# Fitting a minibinder to a Coemansia thioredoxin domain

The surface this binder covers, on a thioredoxin domain-containing protein from Coemansia, spans two helices and the loops beside them. Nonpolar side chains fill its middle, and charged ones line its rim.

Target sequence: MPVTQISDLDELRTAIRSNDRVIVNFGAGCCKNCQIMEPIYDKLSNEYSNIVFISVPIDNDEAVVKKYKIEVIPTFKFFEHSVEAGEVTGAIVCALMKGVKMLTAV

Starting 90-residue minibinder: GNSQEERDERFKREAMQFIRENAADFREFIREIMRQQEPQQQQQQSQESEEEMIEENVPALMELFKDMSAEQLRKFLPFFMEFMKKKQQQ

Structure prediction before any mutation:
């Protein structure tokens, strides 16, 4: 499935509530590490069709930053049945992959 | 059509071969990425555990890249090639 771009907080909250398994990539277009992770994140979204992969640009979005307590970008948050199940702060490929695999586990 | 698919397949094969031929530099590139973005050390584990995580990133990326589209690889490779270029100028 292609990565879903969401920039609105209410839309993001709805997506997390409406899907059993969600990953959210909080980043910025001007962030080099975010740019490096983009093709990796896109590839993972193609491999795991039972997970909704979301990208949220947090440029000038204080509401999202405050709500989800984003201190470092990129930050990946994992949601299972609308509850945060994990987090990866930074562009750590193996941690992201492990988190994705754990999210698909029963 | 077909010629574009052939070019994409050739590009992917050559990109993977390039990374494999420069595996030591690729490992260093991955280490640099992980180090540069961490203003806060997120892991309070031993140095051995941290180094094992870095060593896992390279094979994990190699596995991902085998099935990446040419478009995905074209977005990623410039960062590695930029790293290689800077290293050669030193």
């Amino acid at each position: 499935m292609p990565v879903t771009q969401i920039s609105d907080l209410d839309e993001l909250r709805t997506a997390i509530r409406s899907n059993d398994r969600v990953i959210v990539n909080f980043g910025a277009g001007c962030c080099k590490n975010c740019q490096i992770m983009e093709p990796i994140y896109d590839k993972l979204s193609n491999e795991y069709s039972n997970i909704v992969f979301i990208s949220v640009p947090i440029d000038n979005d204080e509401a999202v930053v405050k709500k989800y307590k984003i201190e470092v970008i990129p930050t990946f948050k994992f949601f299972e049945h609308s509850v945060e199940a994990g987090e990866v702060t930074g562009a750590i490929v193996c941690a992201l992959m492990k988190g994705v695999k754990m999210l698909t586990a029963v | 059509g077909n010629s574009q698919e052939e070019r994409d397949e050739r590009f992917k094969r050559e990109a993977m071969q390039f990374i494999r031929e420069n595996a030591a530099d690729f490992r260093e590139f991955i280490r640099e990425i992980m180090r540069q973005q961490e203003p806060q050390q997120q892991q309070q584990q031993s140095q051995e555990s941290e180094e094992e995580m870095i060593e896992e990133n390279v094979p994990a990326l190699m596995e991902l890249f085998k099935d990446m589209s040419a478009e995905q690889l074209r977005k990623f490779l410039p960062f590695f090639m930029e790293f290689m270029k800077k290293k050669q100028q030193q």

All structures and effects on binding here are computed rather than measured, and may be mistaken. Each design makes substitutions in the incumbent, the best binder so far, and is compared with it. Substitutions carry forward only when a design becomes the incumbent.

## The binder's helical face

Q: What does M53V+L61V+Q72K do to the starting binder?

A: It is predicted to bind far more weakly, with no reliable pose. Originally, binder M53 rests on target C94, L61 on target I40 and V93, and Q72 hydrogen-bonds to target D42. The valines may fall short, and lysine may be repelled by target K43.

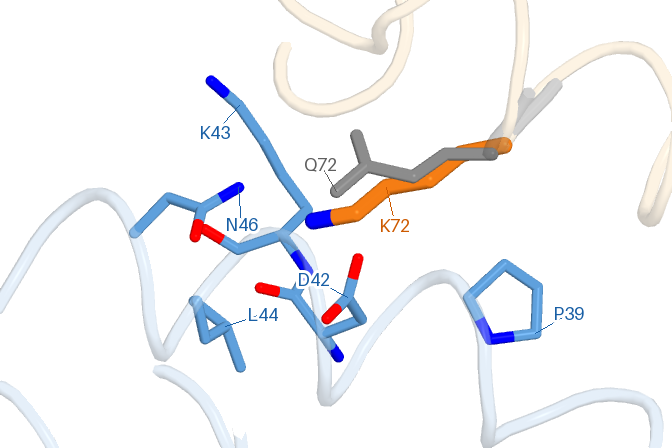
Q72K near target D42 and K43, with the old side chain gray, the new orange and target residues blue. These views use one predicted model apiece and draw its polar contacts as dashes; only those that persist from model to model count as bonds in the text.

Q: How does Q37H, in helix 2, fare?

A: The design is predicted to bind more weakly. Glutamine lies against target N33, G90 and A91, whereas histidine finds no lasting partner. Binder L64 also loses target M97, and binder K75 loses its packing on target P39, suggesting a wider shift in this background.

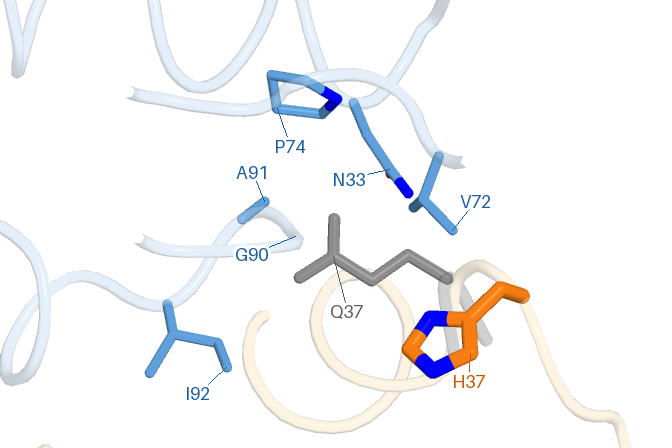
Q37H beside target N33, G90 and A91.

Q: What about A60L+Q72M?

A: This one is predicted to bind much more weakly and cannot be placed confidently. Binder A60 only grazes target M97, and leucine may not fit there. Methionine cannot reproduce the hydrogen bond from binder Q72 to target D42.

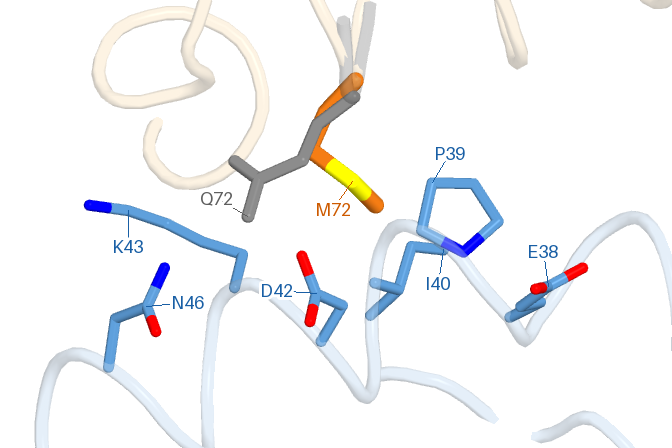
Q72M near target D42, K43 and N46.

Q: What follows from M34S+A60R+F76K?

A: The binder is predicted to bind far more weakly, and its position is uncertain. Its M34 and A60 barely reach the target, but its F76 covers target I36, P39 and I40. Putting a charge on that nonpolar patch is a plausible cause, though not an isolated one.

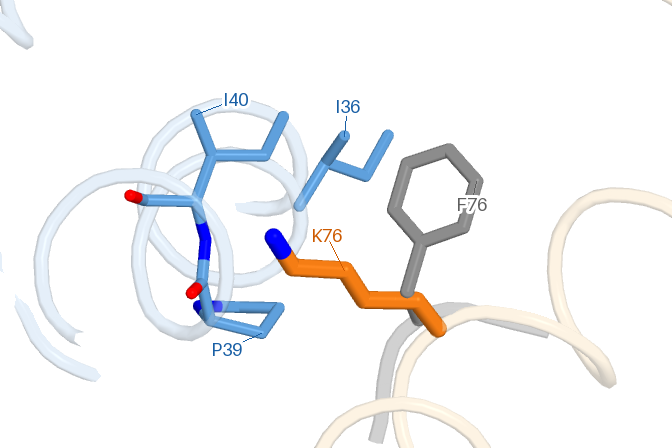
F76K at target I36, P39 and I40.

Q: And N57V+Q72F?

A: The pair is predicted to bind much more weakly, without a dependable pose. Binder N57 meets target C94, and binder Q72 lies along target D42 and K43. Both amides become hydrocarbons, which probably suits the charged rim poorly.

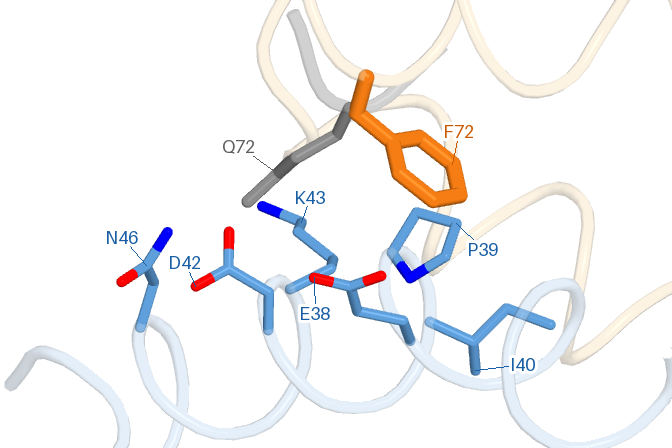
Q72F near target D42, K43 and N46.

Q: Where does E38Y+L61F+D67H land?

A: Predicted binding is about unchanged, and the incumbent stays. Binder Y38 gains packing on target I92, F61 keeps target I40 and V93, and H67 keeps a backbone hydrogen bond to target K43 while removing a negative charge near target E47. Binder F76 loses target I40, perhaps offsetting the gains.

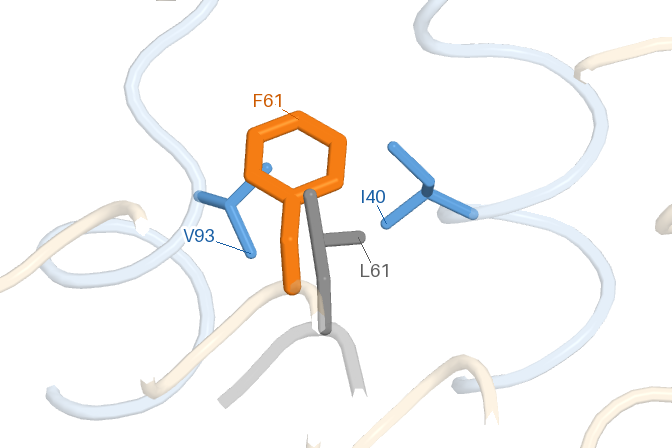
L61F beside target I40 and V93.

Q: What happens with E56Q+Q72K?

A: It is predicted to bind far more weakly, and no trustworthy arrangement emerges. Binder E56 merely brushes target K98, so suspicion falls on losing binder Q72. Every replacement of that glutamine so far accompanies a large drop, although none is tested alone.

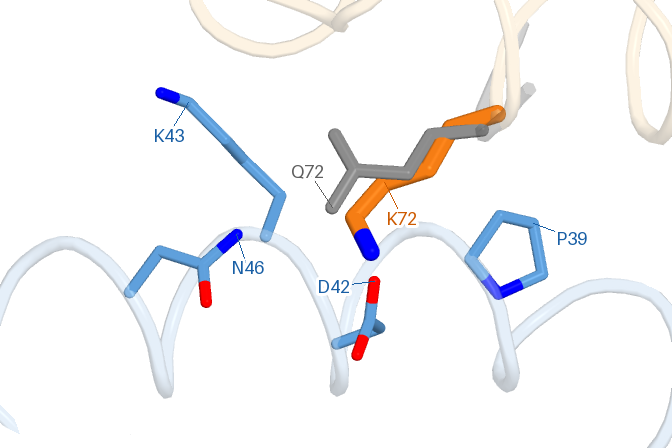
Q72K among target P39, D42, K43 and N46.

## The central patch and its rim

Q: How does E56D+L61V+M68I compare?

A: This design is predicted to bind more weakly. Binder V61 keeps target V93 but loses I40. In the binder's loop, I68 retains only target K43, where methionine also reaches P39 and I40. Shorter, branched side chains seem to leave the center uncovered, despite a new salt bridge from binder D67 to target K43.

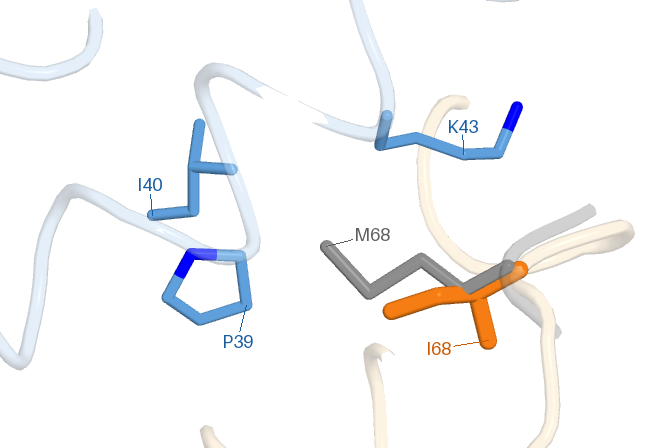
M68I near target P39, I40 and K43.

Q: What comes of K75R+F76Y, in helix 4?

A: The result is predicted to bind much more weakly, with its placement unresolved. Arginine could preserve the salt bridge from binder K75 to target E38. Tyrosine, however, brings a hydroxyl toward target I36, P39 and I40, where it may lack a hydrogen-bond partner.

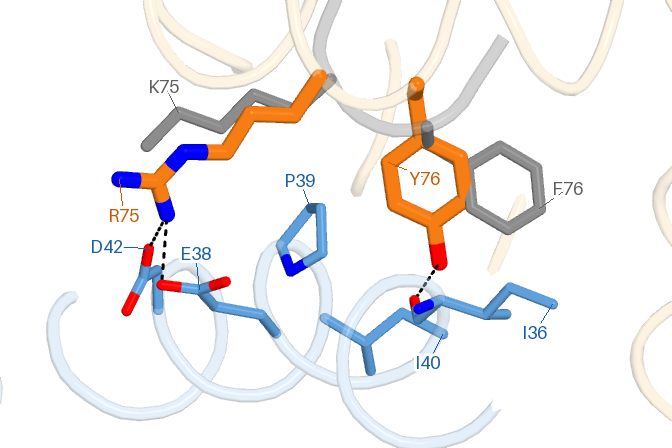
K75R+F76Y near target I36, E38, P39 and I40.

Q: What does Q41E+D67T+F79H do?

A: It is predicted to bind more tightly and becomes the incumbent. Binder T67 keeps the backbone hydrogen bond to target K43, adds another hydrogen bond to it, and removes the charge near target E47. Binder H79 keeps target Q35 and I36 but loses K32, while binder E41 makes no stable contact. Threonine offers the likeliest explanation, but the three are not separated.

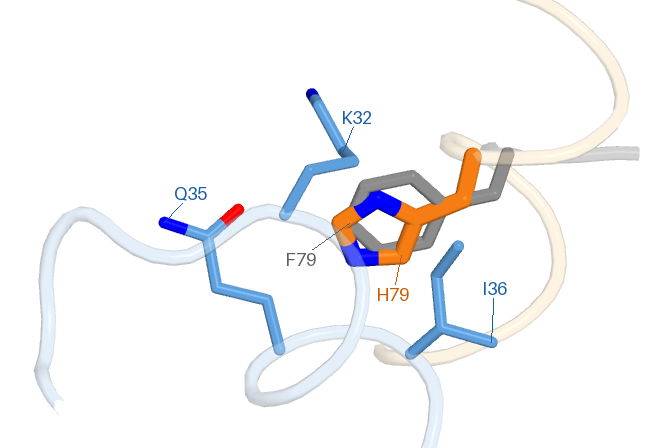
F79H beside target K32, Q35 and I36.

Q: How does L61W+M68W+F76M fare?

A: Against the new incumbent, it is predicted to bind far more weakly and has no credible pose. The replaced side chains together cover target I36, P39, I40, K43 and V93. Two tryptophans may crowd this area, while methionine gives up the flat ring of binder F76.

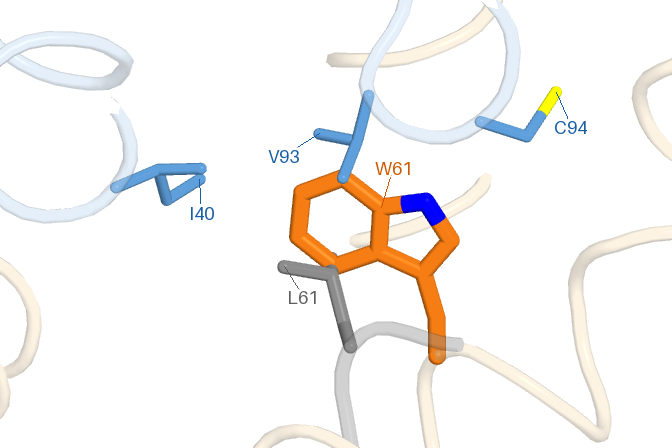
L61W near target I40, V93 and C94.

Q: And L64M+F76H?

A: This binder is predicted to bind much more weakly, its docking left in doubt. In the incumbent, L64 touches target I40 and K43, and F76 covers the nonpolar patch. Histidine is smaller and more polar than phenylalanine and may cover it poorly, though methionine could contribute too.

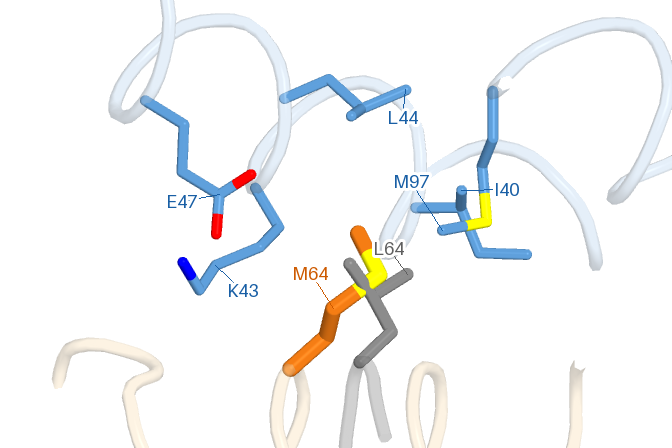
L64M among target I40, K43, L44 and M97.

Q: What is the effect of E56Q+N57L+E82D?

A: The design is predicted to bind more weakly. In this incumbent, E56 forms a salt bridge with target K98, and N57 hydrogen-bonds to the backbone of target V93 and C94. Both interactions disappear, and leucine's packing apparently cannot compensate. Binder D82 preserves the salt bridge to target K32.

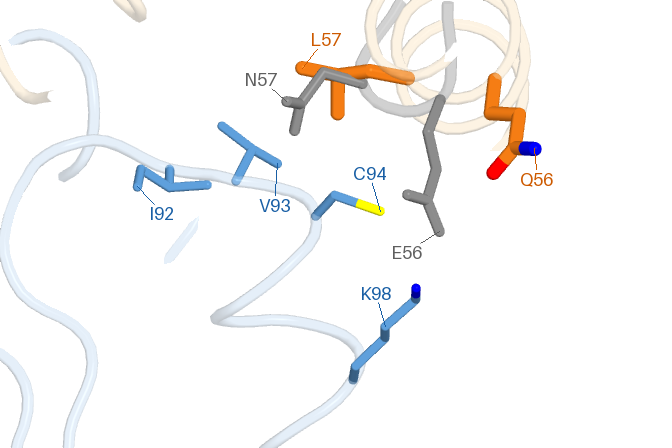
E56Q+N57L near target V93, C94 and K98.

Q: What about L61F+M68G?

A: It is predicted to bind far more weakly. Binder F61 keeps target I40 and V93, but G68 loses target P39 and scarcely reaches K43. Hydrogen bonds from binder T67 and Q72 are also lost. Since L61F appears in an earlier neutral design, glycine, flexible and without a side chain, is the likelier cause.

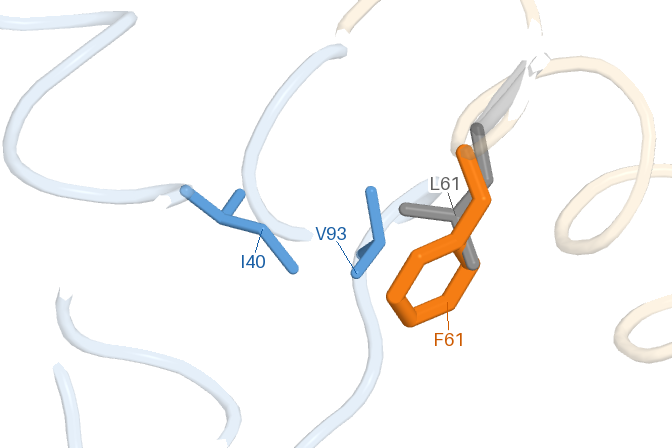
L61F at target I40 and V93.

## The target's loops and neighboring helices

Q: What happens with M34E+Q37H, in helix 2?

A: The pair is predicted to bind more tightly and takes over as incumbent. Where methionine hardly touches, binder E34 packs against target I92 and hydrogen-bonds to the backbone of target V93 and C94. Binder H37 replaces a now disengaged glutamine, hydrogen-bonding to target N33 and contacting V72, G90 and A91. Q37H alone hurts the starting design, so it may depend on E34 or the other inherited substitutions.

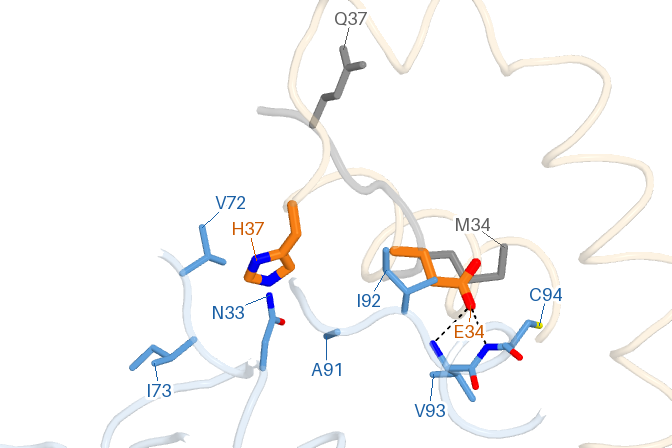
M34E+Q37H near target N33, V72, I92, V93 and C94.

Q: What does I54T, in helix 3, change?

A: The binder is predicted to bind more tightly, and T54 carries forward. Isoleucine skims target C94, and threonine makes no persistent contact. Binder E34 even loses its hydrogen bonds to the target backbone, so the contacts do not explain the gain.

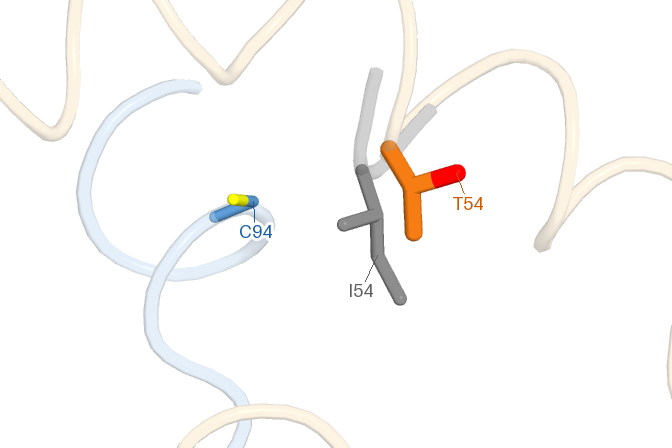
I54T near target C94.

Q: How does I33L compare?

A: It is predicted to bind about as tightly, so the incumbent remains. Either side chain rests on target I36, which appears to accept both nonpolar shapes from helix 2.

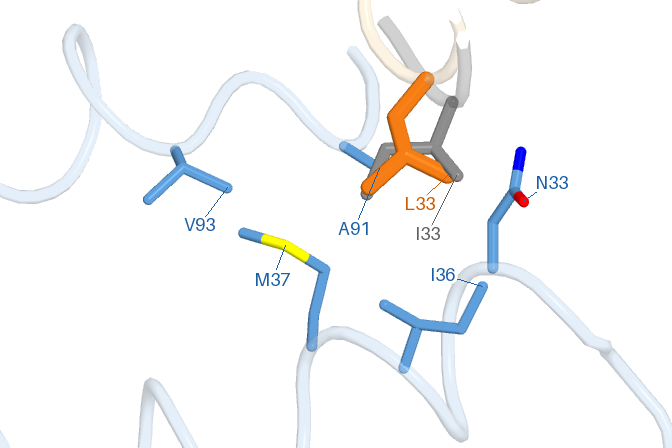
I33L near target N33 and I36.

Q: And K75R by itself?

A: Predicted binding hardly moves, and lysine stays. Arginine keeps target E38 and P39 and adds a salt bridge to target D42, perhaps too exposed to matter. This points to F76Y as the trouble in K75R+F76Y, although the background differs.

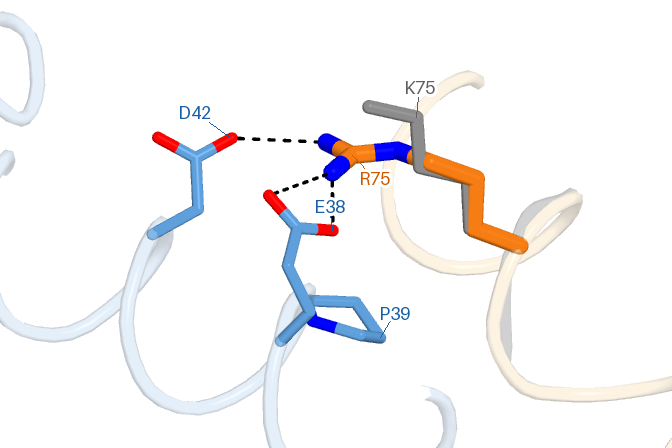
K75R beside target E38, P39 and D42.

## The whole interface

The best design carries M34E+Q37H+Q41E+I54T+D67T+F79H and is predicted to bind far more tightly than the start.

Its sequence: GNSQEERDERFKREAMQFIRENAADFREFIREIERQHEPQEQQQQSQESEEEMTEENVPALMELFKTMSAEQLRKFLPHFMEFMKKKQQQ

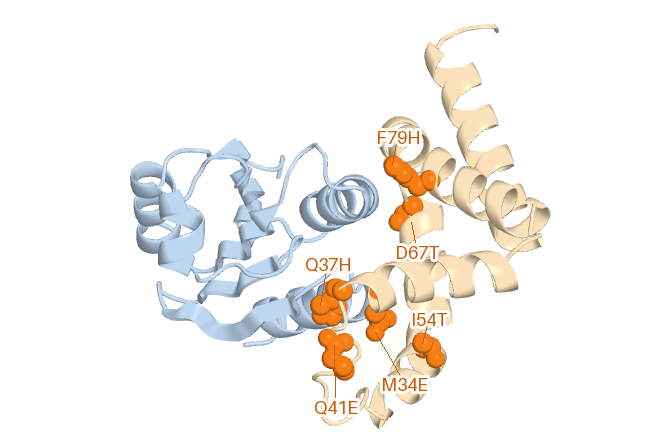
The final complex, with the target pale blue, the binder pale orange and side chains that differ from the start as orange spheres.

The predictions favor nonpolar cover over the target's center: binder F76 on target I36, P39 and I40, supported by binder I33, L64, F65 and a long side chain such as M68. At the rim they favor polar partners: binder Q72 for target D42 and N46, an uncharged T67 for target K43, a positive residue at 75 for target E38, and an acid at 82 for target K32. Near the target's loops they favor binder E34 with H37, keeping binder E56 and N57.

Though the evidence comes mostly from combined substitutions, the predictions discourage replacing binder Q72 or F76, shortening binder M68, and trading hydrogen bonds and salt bridges for nonpolar bulk.